Interviewer: An exposed tryptophan sits on a strand of our target, a DUF503 domain-containing protein from Thermotogae, and a nanobody gathers around it.

The target sequence is: MRFGRLTITAKLHMISSLKMKRSLLKHVLSRLRKDYNISIIESGLHDSKDWTELTVSIVALASGQIDSIFESIERDVSTINGLEVVSGEKETW

The starting nanobody, numbered sequentially along its chain, is: QVQLVESGGGLVQAGGSLRLSCAASGSISGVSIMGWYRQAPGKERELVAAILLRGGPTYYADSVKGRFTISRDNAKNTVYLQMNSLKPEDTAVYYCAALFRAGSDFYWGQGTQVTVSS

The predicted pose of the binder on its target:
Amino acid sequence: MRFGRLTITAKLHMISSLKMKRSLLKHVLSRLRKDYNISIIESGLHDSKDWTELTVSIVALASGQIDSIFESIERDVSTINGLEVVSGEKETW
Amino acid sequence: QVQLVESGGGLVQAGGSLRLSCAASGSISGVSIMGWYRQAPGKERELVAAILLRGGPTYYADSVKGRFTISRDNAKNTVYLQMNSLKPEDTAVYYCAALFRAGSDFYWGQGTQVTVSS
């Protein structure tokens, strides 16, 4: 049994207000929760129109499964218009 | 408390170079991103370059890519902006910023004027 944490820091484009940011992130988080068996939140940078920090947690039987899921999540986030992934830090234990 | 002290601004001819410095002091352990914003007269403040303190990834606005380089000296808690091939359009007050991961606190320096003459 393994646990994983992925922390994504992303630059926001085309975001002119915190209301617009929150609307975008609501849809992003909802979609990721639907597509993956994960827990995810905006974990930092809440008051920035330029940045967001998202943190994902997961439990799986093997670390290879966690690595594959995190790679898929980073790819999915990178395809979202208005988001540019700058960092994705991973830890498994 | 975090204090940010900027230096290195000035007047320079187009095509020239300047190096901005931002020395951070105080309780910096919660800072996630350090960066440079600029504000030209009559315009909104815009992000120019940033460095993520964990791991060191960098971000650049399209208008400065290839010309500006952000870097960090961990031993001195100092962030630098090397500005090359300066253009009159780069004329602005440049602000160092420190963004904490938690809470809503943004820390700003006092700003340093950069003026690029043609």
């Amino acid at each position: 049994m393994r646990f994983g944490r992925l922390t994504i820091t992303a630059k926001l484009h085309m975001i002119s207000s915190l209301k617009m940011k929150r609307s975008l992130l609501k849809h992003v988080l909802s979609r990721l929760r639907k597509d993956y068996n994960i827990s995810i939140i905006e974990s930092g940078l809440h008051d920035s129109k330029d940045w967001t920090e998202l943190t994902v947690s997961i439990v799986a039987l093997a670390s290879g499964q966690i690595d594959s899921i995190f790679e898929s999540i980073e790819r999915d986030v990178s395809t979202i218009n208005g988001l540019e992934v700058v960092s994705g830090e991973k830890e498994t234990w | 408390q975090v204090q940010l002290v900027e230096s290195g601004g000035g007047l320079v001819q187009a095509g020239g170079s300047l190096r901005l410095s931002c020395a951070a002091s105080g309780s910096i352990s919660g800072v996630s991103i350090m960066g440079w914003y600029r504000q030209a007269p009559g315009k909104e403040r815009e992000l120019v370059a940033a460095i993520l303190l964990r791991g060191g990834p960098t971000y650049y606005a399209d208008s400065v890519k290839g010309r500006f380089t952000i870097s960090r000296d961990n031993a001195k808690n100092t962030v630098y902006l090397q500005m090359n091939s300066l253009k009159p359009e780069d004329t602005a007050v440049y602000y160092c910023a420190a963004l904490f991961r938690a809470g809503s606190d943004f820390y700003w320096g006092q700003g340093t004027q950069v003026t690029v003459s043609s």

Designer: That is the target's Trp51, touched by the nanobody's Ile33, Leu47, Ala50, Leu52 and Tyr59. All structures and binding effects here are predictions, with no measurements behind them. Substitutions are always in the nanobody, and each variant is compared with the template, the best design so far.

Interviewer: Phe106 in CDR3 rests against target Ser48. What do you expect from phenylalanine 106 to leucine?

Designer: Probably stronger binding, so the template takes it. Leu106 has no lasting contact with the target. The ring seems dispensable, though the contacts don't explain the gain.

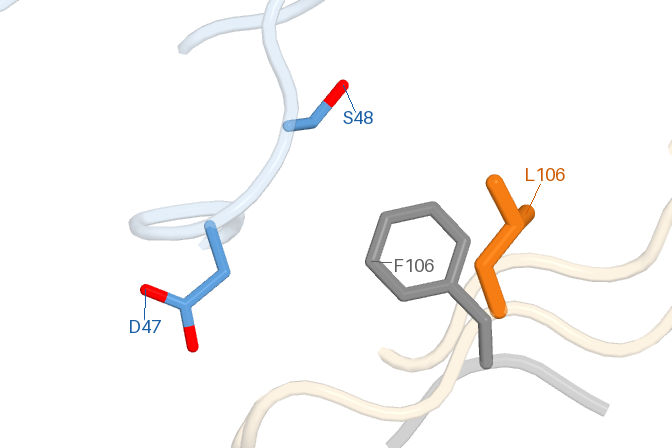
Phenylalanine 106 to leucine near target Asp47 and Ser48, with the old side chain gray, the new one orange and target residues blue. Only one of the repeated predictions is pictured each time, with dashes for its possible hydrogen bonds; a bond that most other predictions lack is treated as absent in the text.

Interviewer: In CDR2, Ala50 meets target Trp51 and Thr58 grazes Val86; in CDR3, Ser104 meets Asp47. What is the effect of alanine 50 to asparagine, threonine 58 to proline and serine 104 to tyrosine together?

Designer: Strongly negative in the prediction, with no reliable binding pose. Larger side chains might crowd the interface, or proline might distort CDR2, but none can be singled out. The template stays.

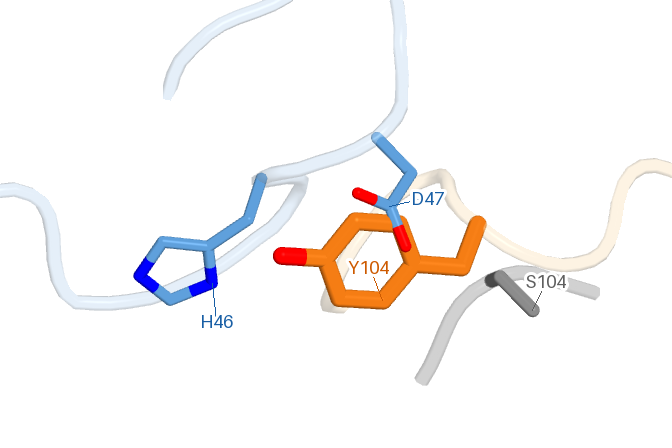
Serine 104 to tyrosine, laid onto the earlier pose beside target His46 and Asp47.

Interviewer: Arg101 in CDR3 hydrogen-bonds to the target backbone at Ser43 and Leu45, and lies against Glu53, forming a salt bridge. Does arginine 101 to leucine improve on the template?

Designer: No, predicted binding declines sharply, and no convincing pose emerges. Leucine has neither a charge nor a side-chain hydrogen-bond donor, which probably suits this polar spot badly. We keep arginine.

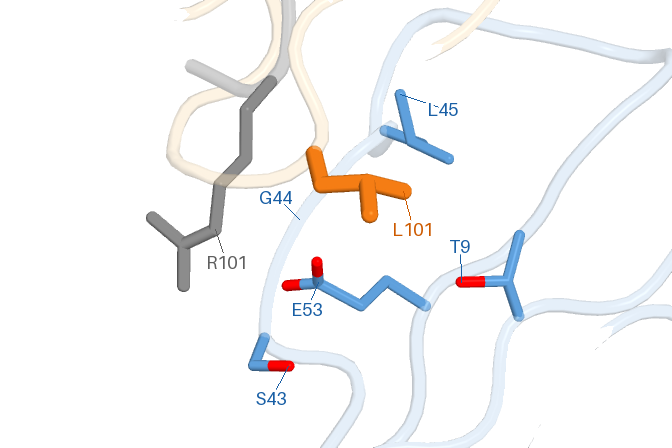
Arginine 101 to leucine with target Thr9, Ser43, Gly44, Leu45 and Glu53.

Interviewer: Leu52 in CDR2 covers target Thr9, Trp51 and Val86, while Phe100 in CDR3 brushes Leu45. Does leucine 52 to serine with phenylalanine 100 to methionine hurt?

Designer: Yes, badly by prediction, leaving the placement uncertain, so both are dropped. I suspect serine is too small and polar for that hydrophobic patch, but methionine could share the blame.

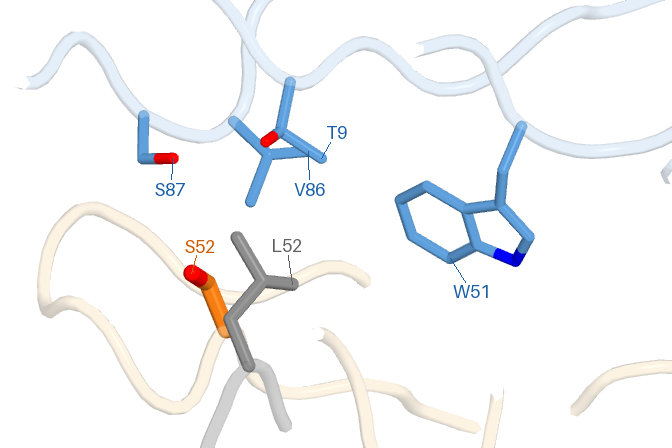
Leucine 52 to serine with target Thr9, Trp51, Val86 and Ser87.

Interviewer: Ser104 lies against target Asp47. What would serine 104 to glycine do alone?

Designer: Probably strengthen binding, and it is carried forward. Gly104 only skims the target from Leu45 to Ser48, but its neighbor Gly103 gains a backbone-to-backbone hydrogen bond with Asp47. Glycine's flexibility may let CDR3 settle against that loop.

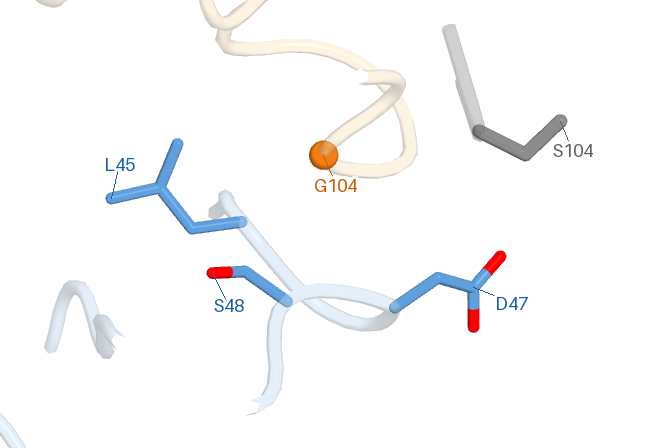
Serine 104 to glycine near target Leu45, Asp47 and Ser48, with the old binder laid onto the new pose.

Interviewer: Tyr59 in CDR2 touches target Lys11, His13, Trp51, Glu84 and Val86. How does tyrosine 59 to phenylalanine affect binding?

Designer: The modelled effect is very negative, so tyrosine stays. Phenylalanine keeps those contacts except Val86, which hardly explains so large a loss. The hydroxyl may suit the polar surroundings of Lys11, His13 and Glu84, although no specific hydrogen bond is evident.

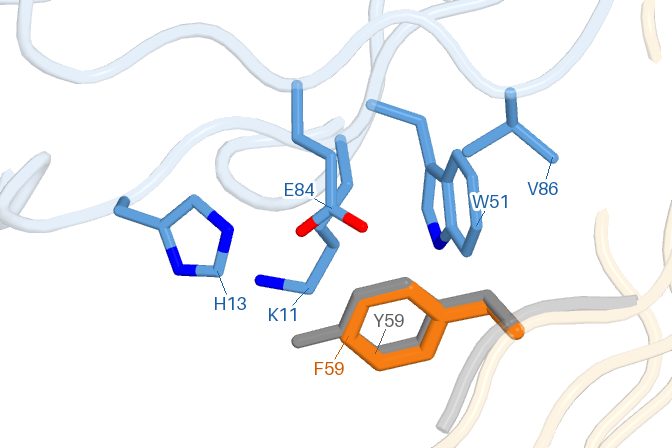
Tyrosine 59 to phenylalanine among target Lys11, His13, Trp51, Glu84 and Val86.

Interviewer: Ser32 in CDR1 just reaches target Leu45, and Gly55 in CDR2 has no stable contact. Is binding better with serine 32 to lysine and glycine 55 to serine?

Designer: Yes, predicted binding improves, and both join the template. Lys32 lies along target Thr9, Leu45 and Glu53, hydrogen-bonding to Thr9 and forming a salt bridge with Glu53. Ser55 touches and hydrogen-bonds to Glu89. Meanwhile, the nanobody's Leu52 stops packing against Trp51, and its Arg54 against Glu89. Both new residues offer donors to acidic groups, so either could be responsible.

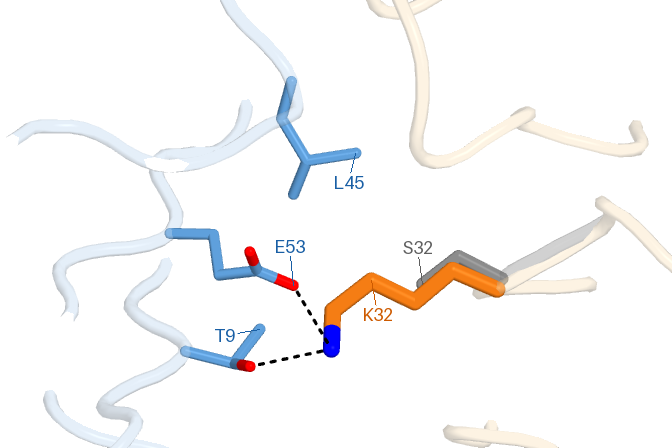
Serine 32 to lysine with target Thr9, Leu45 and Glu53.

Interviewer: In CDR3, Leu99 contacts target Leu45, Ser48 and Trp51, and Gly103 bonds to Asp47's backbone. Is there any harm in leucine 99 to valine with glycine 103 to threonine?

Designer: No, the pair is predicted to help, and both are kept. Val99 only lightly touches Leu45 and Trp51, while Thr103 pairs its backbone with both His46 and Asp47. Threonine may favor an extended backbone, or the smaller valine may let the loops approach.

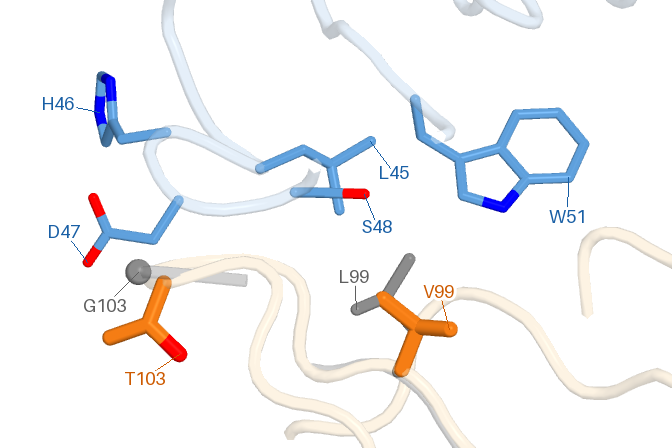
Glycine 103 to threonine and leucine 99 to valine with target Leu45, His46, Asp47, Ser48 and Trp51.

Interviewer: Ala102 in CDR3 grazes target Gly44, Leu45 and His46. What should alanine 102 to glutamate do to binding?

Designer: Probably nothing, so the template stands. Glu102 makes backbone hydrogen bonds with Leu45 and His46, but the nanobody's Leu52 loses its hold on Val86. The gain and loss may cancel.

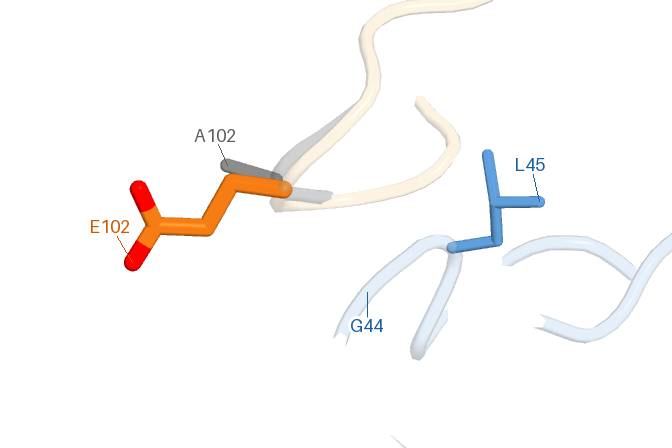
Alanine 102 to glutamate beside target Gly44 and Leu45.

Interviewer: Arg101 still bonds to the target's Ser43 and Leu45 backbone and pairs with Glu53. What is the effect of arginine 101 to tyrosine?

Designer: Negative, as computed, and arginine remains. Tyrosine hydrogen-bonds to Ser43's backbone and to Glu53, which it also leans on, but forms no salt bridge. The backbone bond to Leu45 passes to the nanobody's Ala102, and Lys32 loses target Thr9. Together with the leucine result, this suggests a polar tip is useful here and a positive charge preferable.

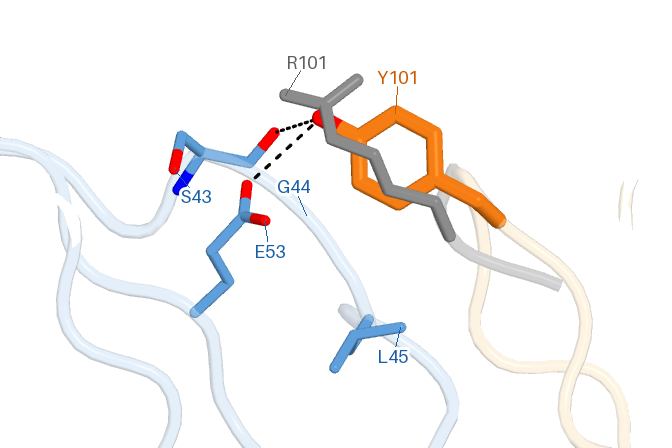
Arginine 101 to tyrosine with target Ser43, Gly44, Leu45 and Glu53.

Interviewer: Ile33 in CDR1 sits on target Trp51, and Leu52 on Thr9 and Val86. Does isoleucine 33 to valine with leucine 52 to valine beat the template?

Designer: No, modelled binding declines, so neither is kept. Val33 still meets Trp51, but Val52 scarcely reaches Thr9, Val86 and Ser87. The nanobody's Ser55 gains a hydrogen bond to Ser87, apparently not enough. Shortening residue 52 is the likelier cause, though it isn't isolated.

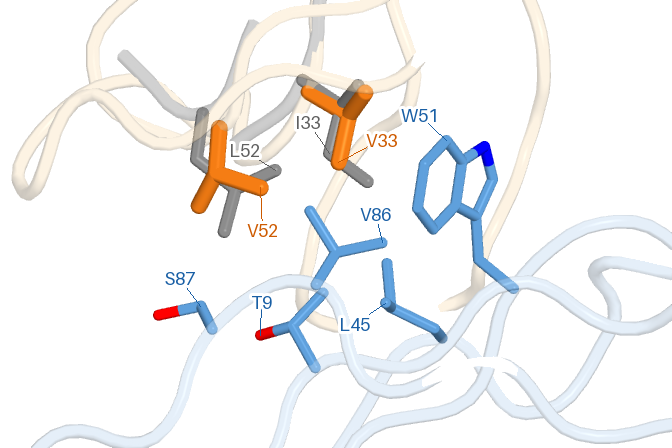
Leucine 52 to valine and isoleucine 33 to valine with target Thr9, Leu45, Trp51, Val86 and Ser87.

Interviewer: Tyr59 spans target Lys11, His13, Trp51, Glu84 and Val86. Does tyrosine 59 to glycine hurt?

Designer: Yes, predicted binding suffers greatly, and no pose can be trusted. Glycine presumably leaves that surface uncovered. Since phenylalanine also falls far short, both ring and hydroxyl seem to matter. Tyrosine stays.

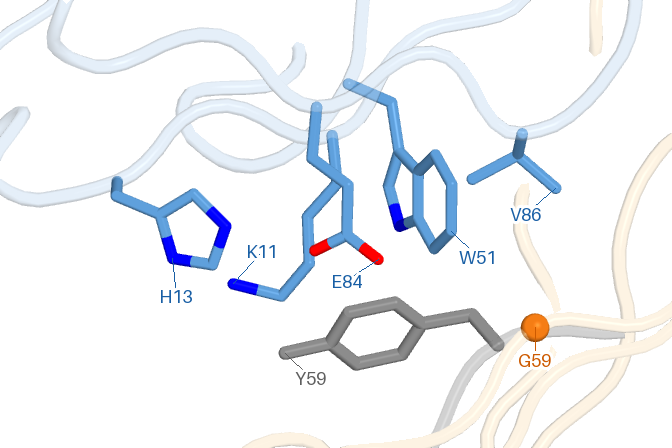
Tyrosine 59 to glycine among target Lys11, His13, Trp51, Glu84 and Val86.

Interviewer: Ile33 meets target Trp51, Leu52 meets Thr9 and Val86, and Ala102 skims Gly44 through His46. What do you expect from combining isoleucine 33 to valine, leucine 52 to valine and alanine 102 to glutamate?

Designer: Probably weaker binding, leaving the template unchanged. Val33 keeps Trp51, Val52 again makes only faint contact, and Glu102 bonds to Leu45's backbone. That bond doesn't appear to offset the looser packing.

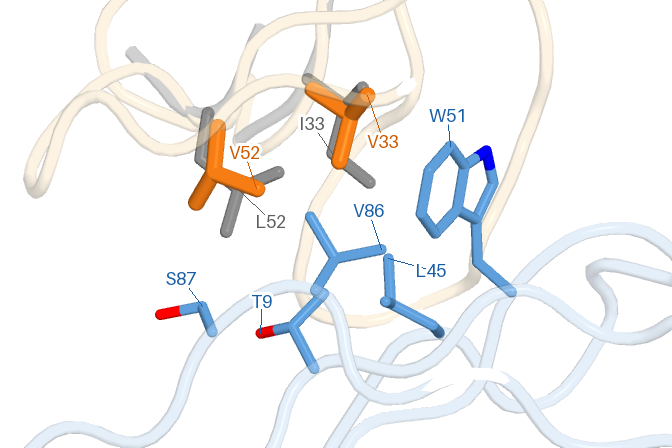
Leucine 52 to valine and isoleucine 33 to valine in this variant, with target Thr9, Leu45, Trp51, Val86 and Ser87.

Interviewer: Arg54 in CDR2 starts out paired with target Glu89 but now has no persistent contact. What is the effect of arginine 54 to serine?

Designer: Neutral, by prediction, and it isn't adopted. Ser54 just brushes Glu89. With arginine already disengaged, there is probably little to lose.

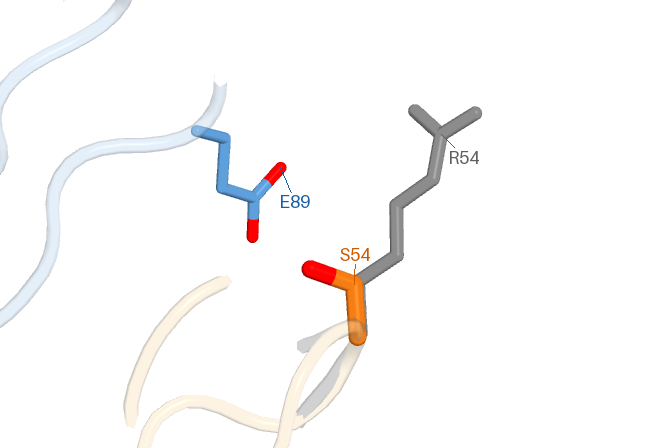
Arginine 54 to serine near target Glu89.

Interviewer: With Arg54 free and Ala102 grazing target Gly44 through His46, does arginine 54 to serine plus alanine 102 to glutamate improve binding?

Designer: No, computed binding is on a par, so the template holds. Ser54 brushes Glu89 and Glu102 bonds to the Leu45 and His46 backbone, while the nanobody's Arg101 loses its bond to Ser43. It looks like another even trade.

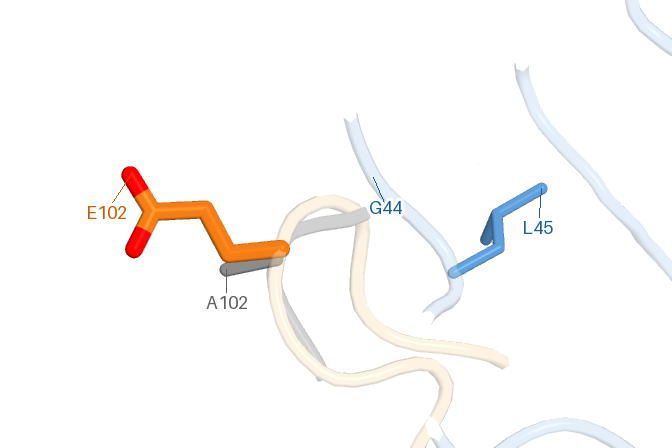
Alanine 102 to glutamate in this variant, beside target Gly44 and Leu45.

Interviewer: Pro57 in CDR2 rests on target Val86 and Ser87, Phe100 brushes Leu45, and Ala102 skims Gly44 through His46. Do proline 57 to alanine, phenylalanine 100 to glutamate and alanine 102 to glutamate hurt?

Designer: No, they are predicted to help, and all are kept. Ala57 retains Val86, Glu100 still only brushes Leu45, and Glu102 bonds to the Leu45 and His46 backbone. The nanobody's Thr103 gains a backbone bond to Ser48. However, its Ser55 loses the hydrogen bond to Glu89, and Arg101 loses its Ser43 bond and its packing against Glu53. Longer backbone pairing may explain the gain, but Glu102 alone is neutral, so at least one companion seems necessary.

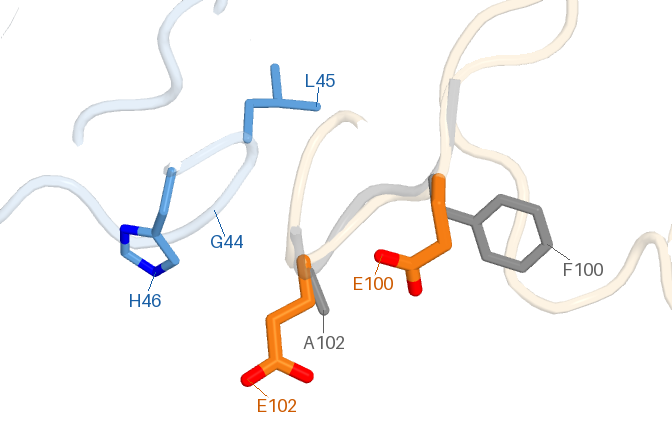
Alanine 102 to glutamate and phenylalanine 100 to glutamate with target Gly44, Leu45 and His46.

Interviewer: Which design comes out best overall?

Designer: That last variant, with a confidently modelled interface and far better predicted binding than the start.

Its sequence is: QVQLVESGGGLVQAGGSLRLSCAASGSISGVKIMGWYRQAPGKERELVAAILLRSGATYYADSVKGRFTISRDNAKNTVYLQMNSLKPEDTAVYYCAAVERETGDLYWGQGTQVTVSS

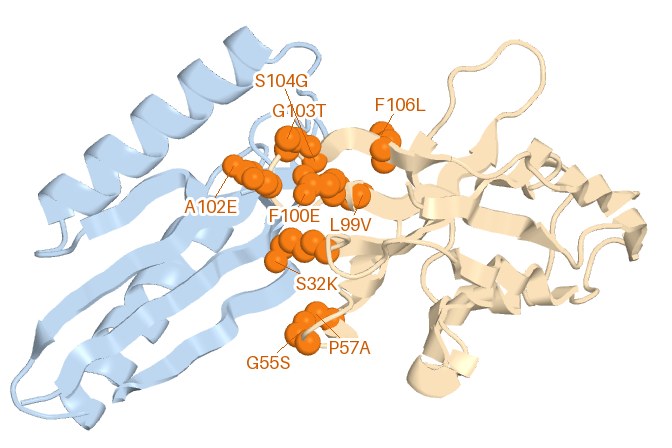
The whole final complex, with the target pale blue, the nanobody pale orange and side chains differing from the start as orange spheres.

Interviewer: What does this target want from a binder?

Designer: The predictions favor surrounding target Trp51 with hydrophobic side chains, here Ile33, Leu47, Ala50 and Val99, alongside a full tyrosine at binder position 59. A leucine-sized residue at 52 appears to suit target Thr9 and Val86.

They also favor positive charge near target Glu53. Lys32 supplies the final salt bridge, and arginine beats both alternatives at binder position 101, although its final contact is through the backbone. CDR3 residues 101 to 103 pair backbone to backbone with target Leu45 through Ser48, seemingly helped by glycine at 104. At the edges, framework Tyr37 hydrogen-bonds to target Asp50, and Ser55 touches Glu89.

The binder's Asp105 sits near target Asp47, a possible repulsion that remains untested. The predictions argue against trimming Tyr59, even by its hydroxyl, against leucine or tyrosine at 101, and, less certainly, against shrinking Leu52.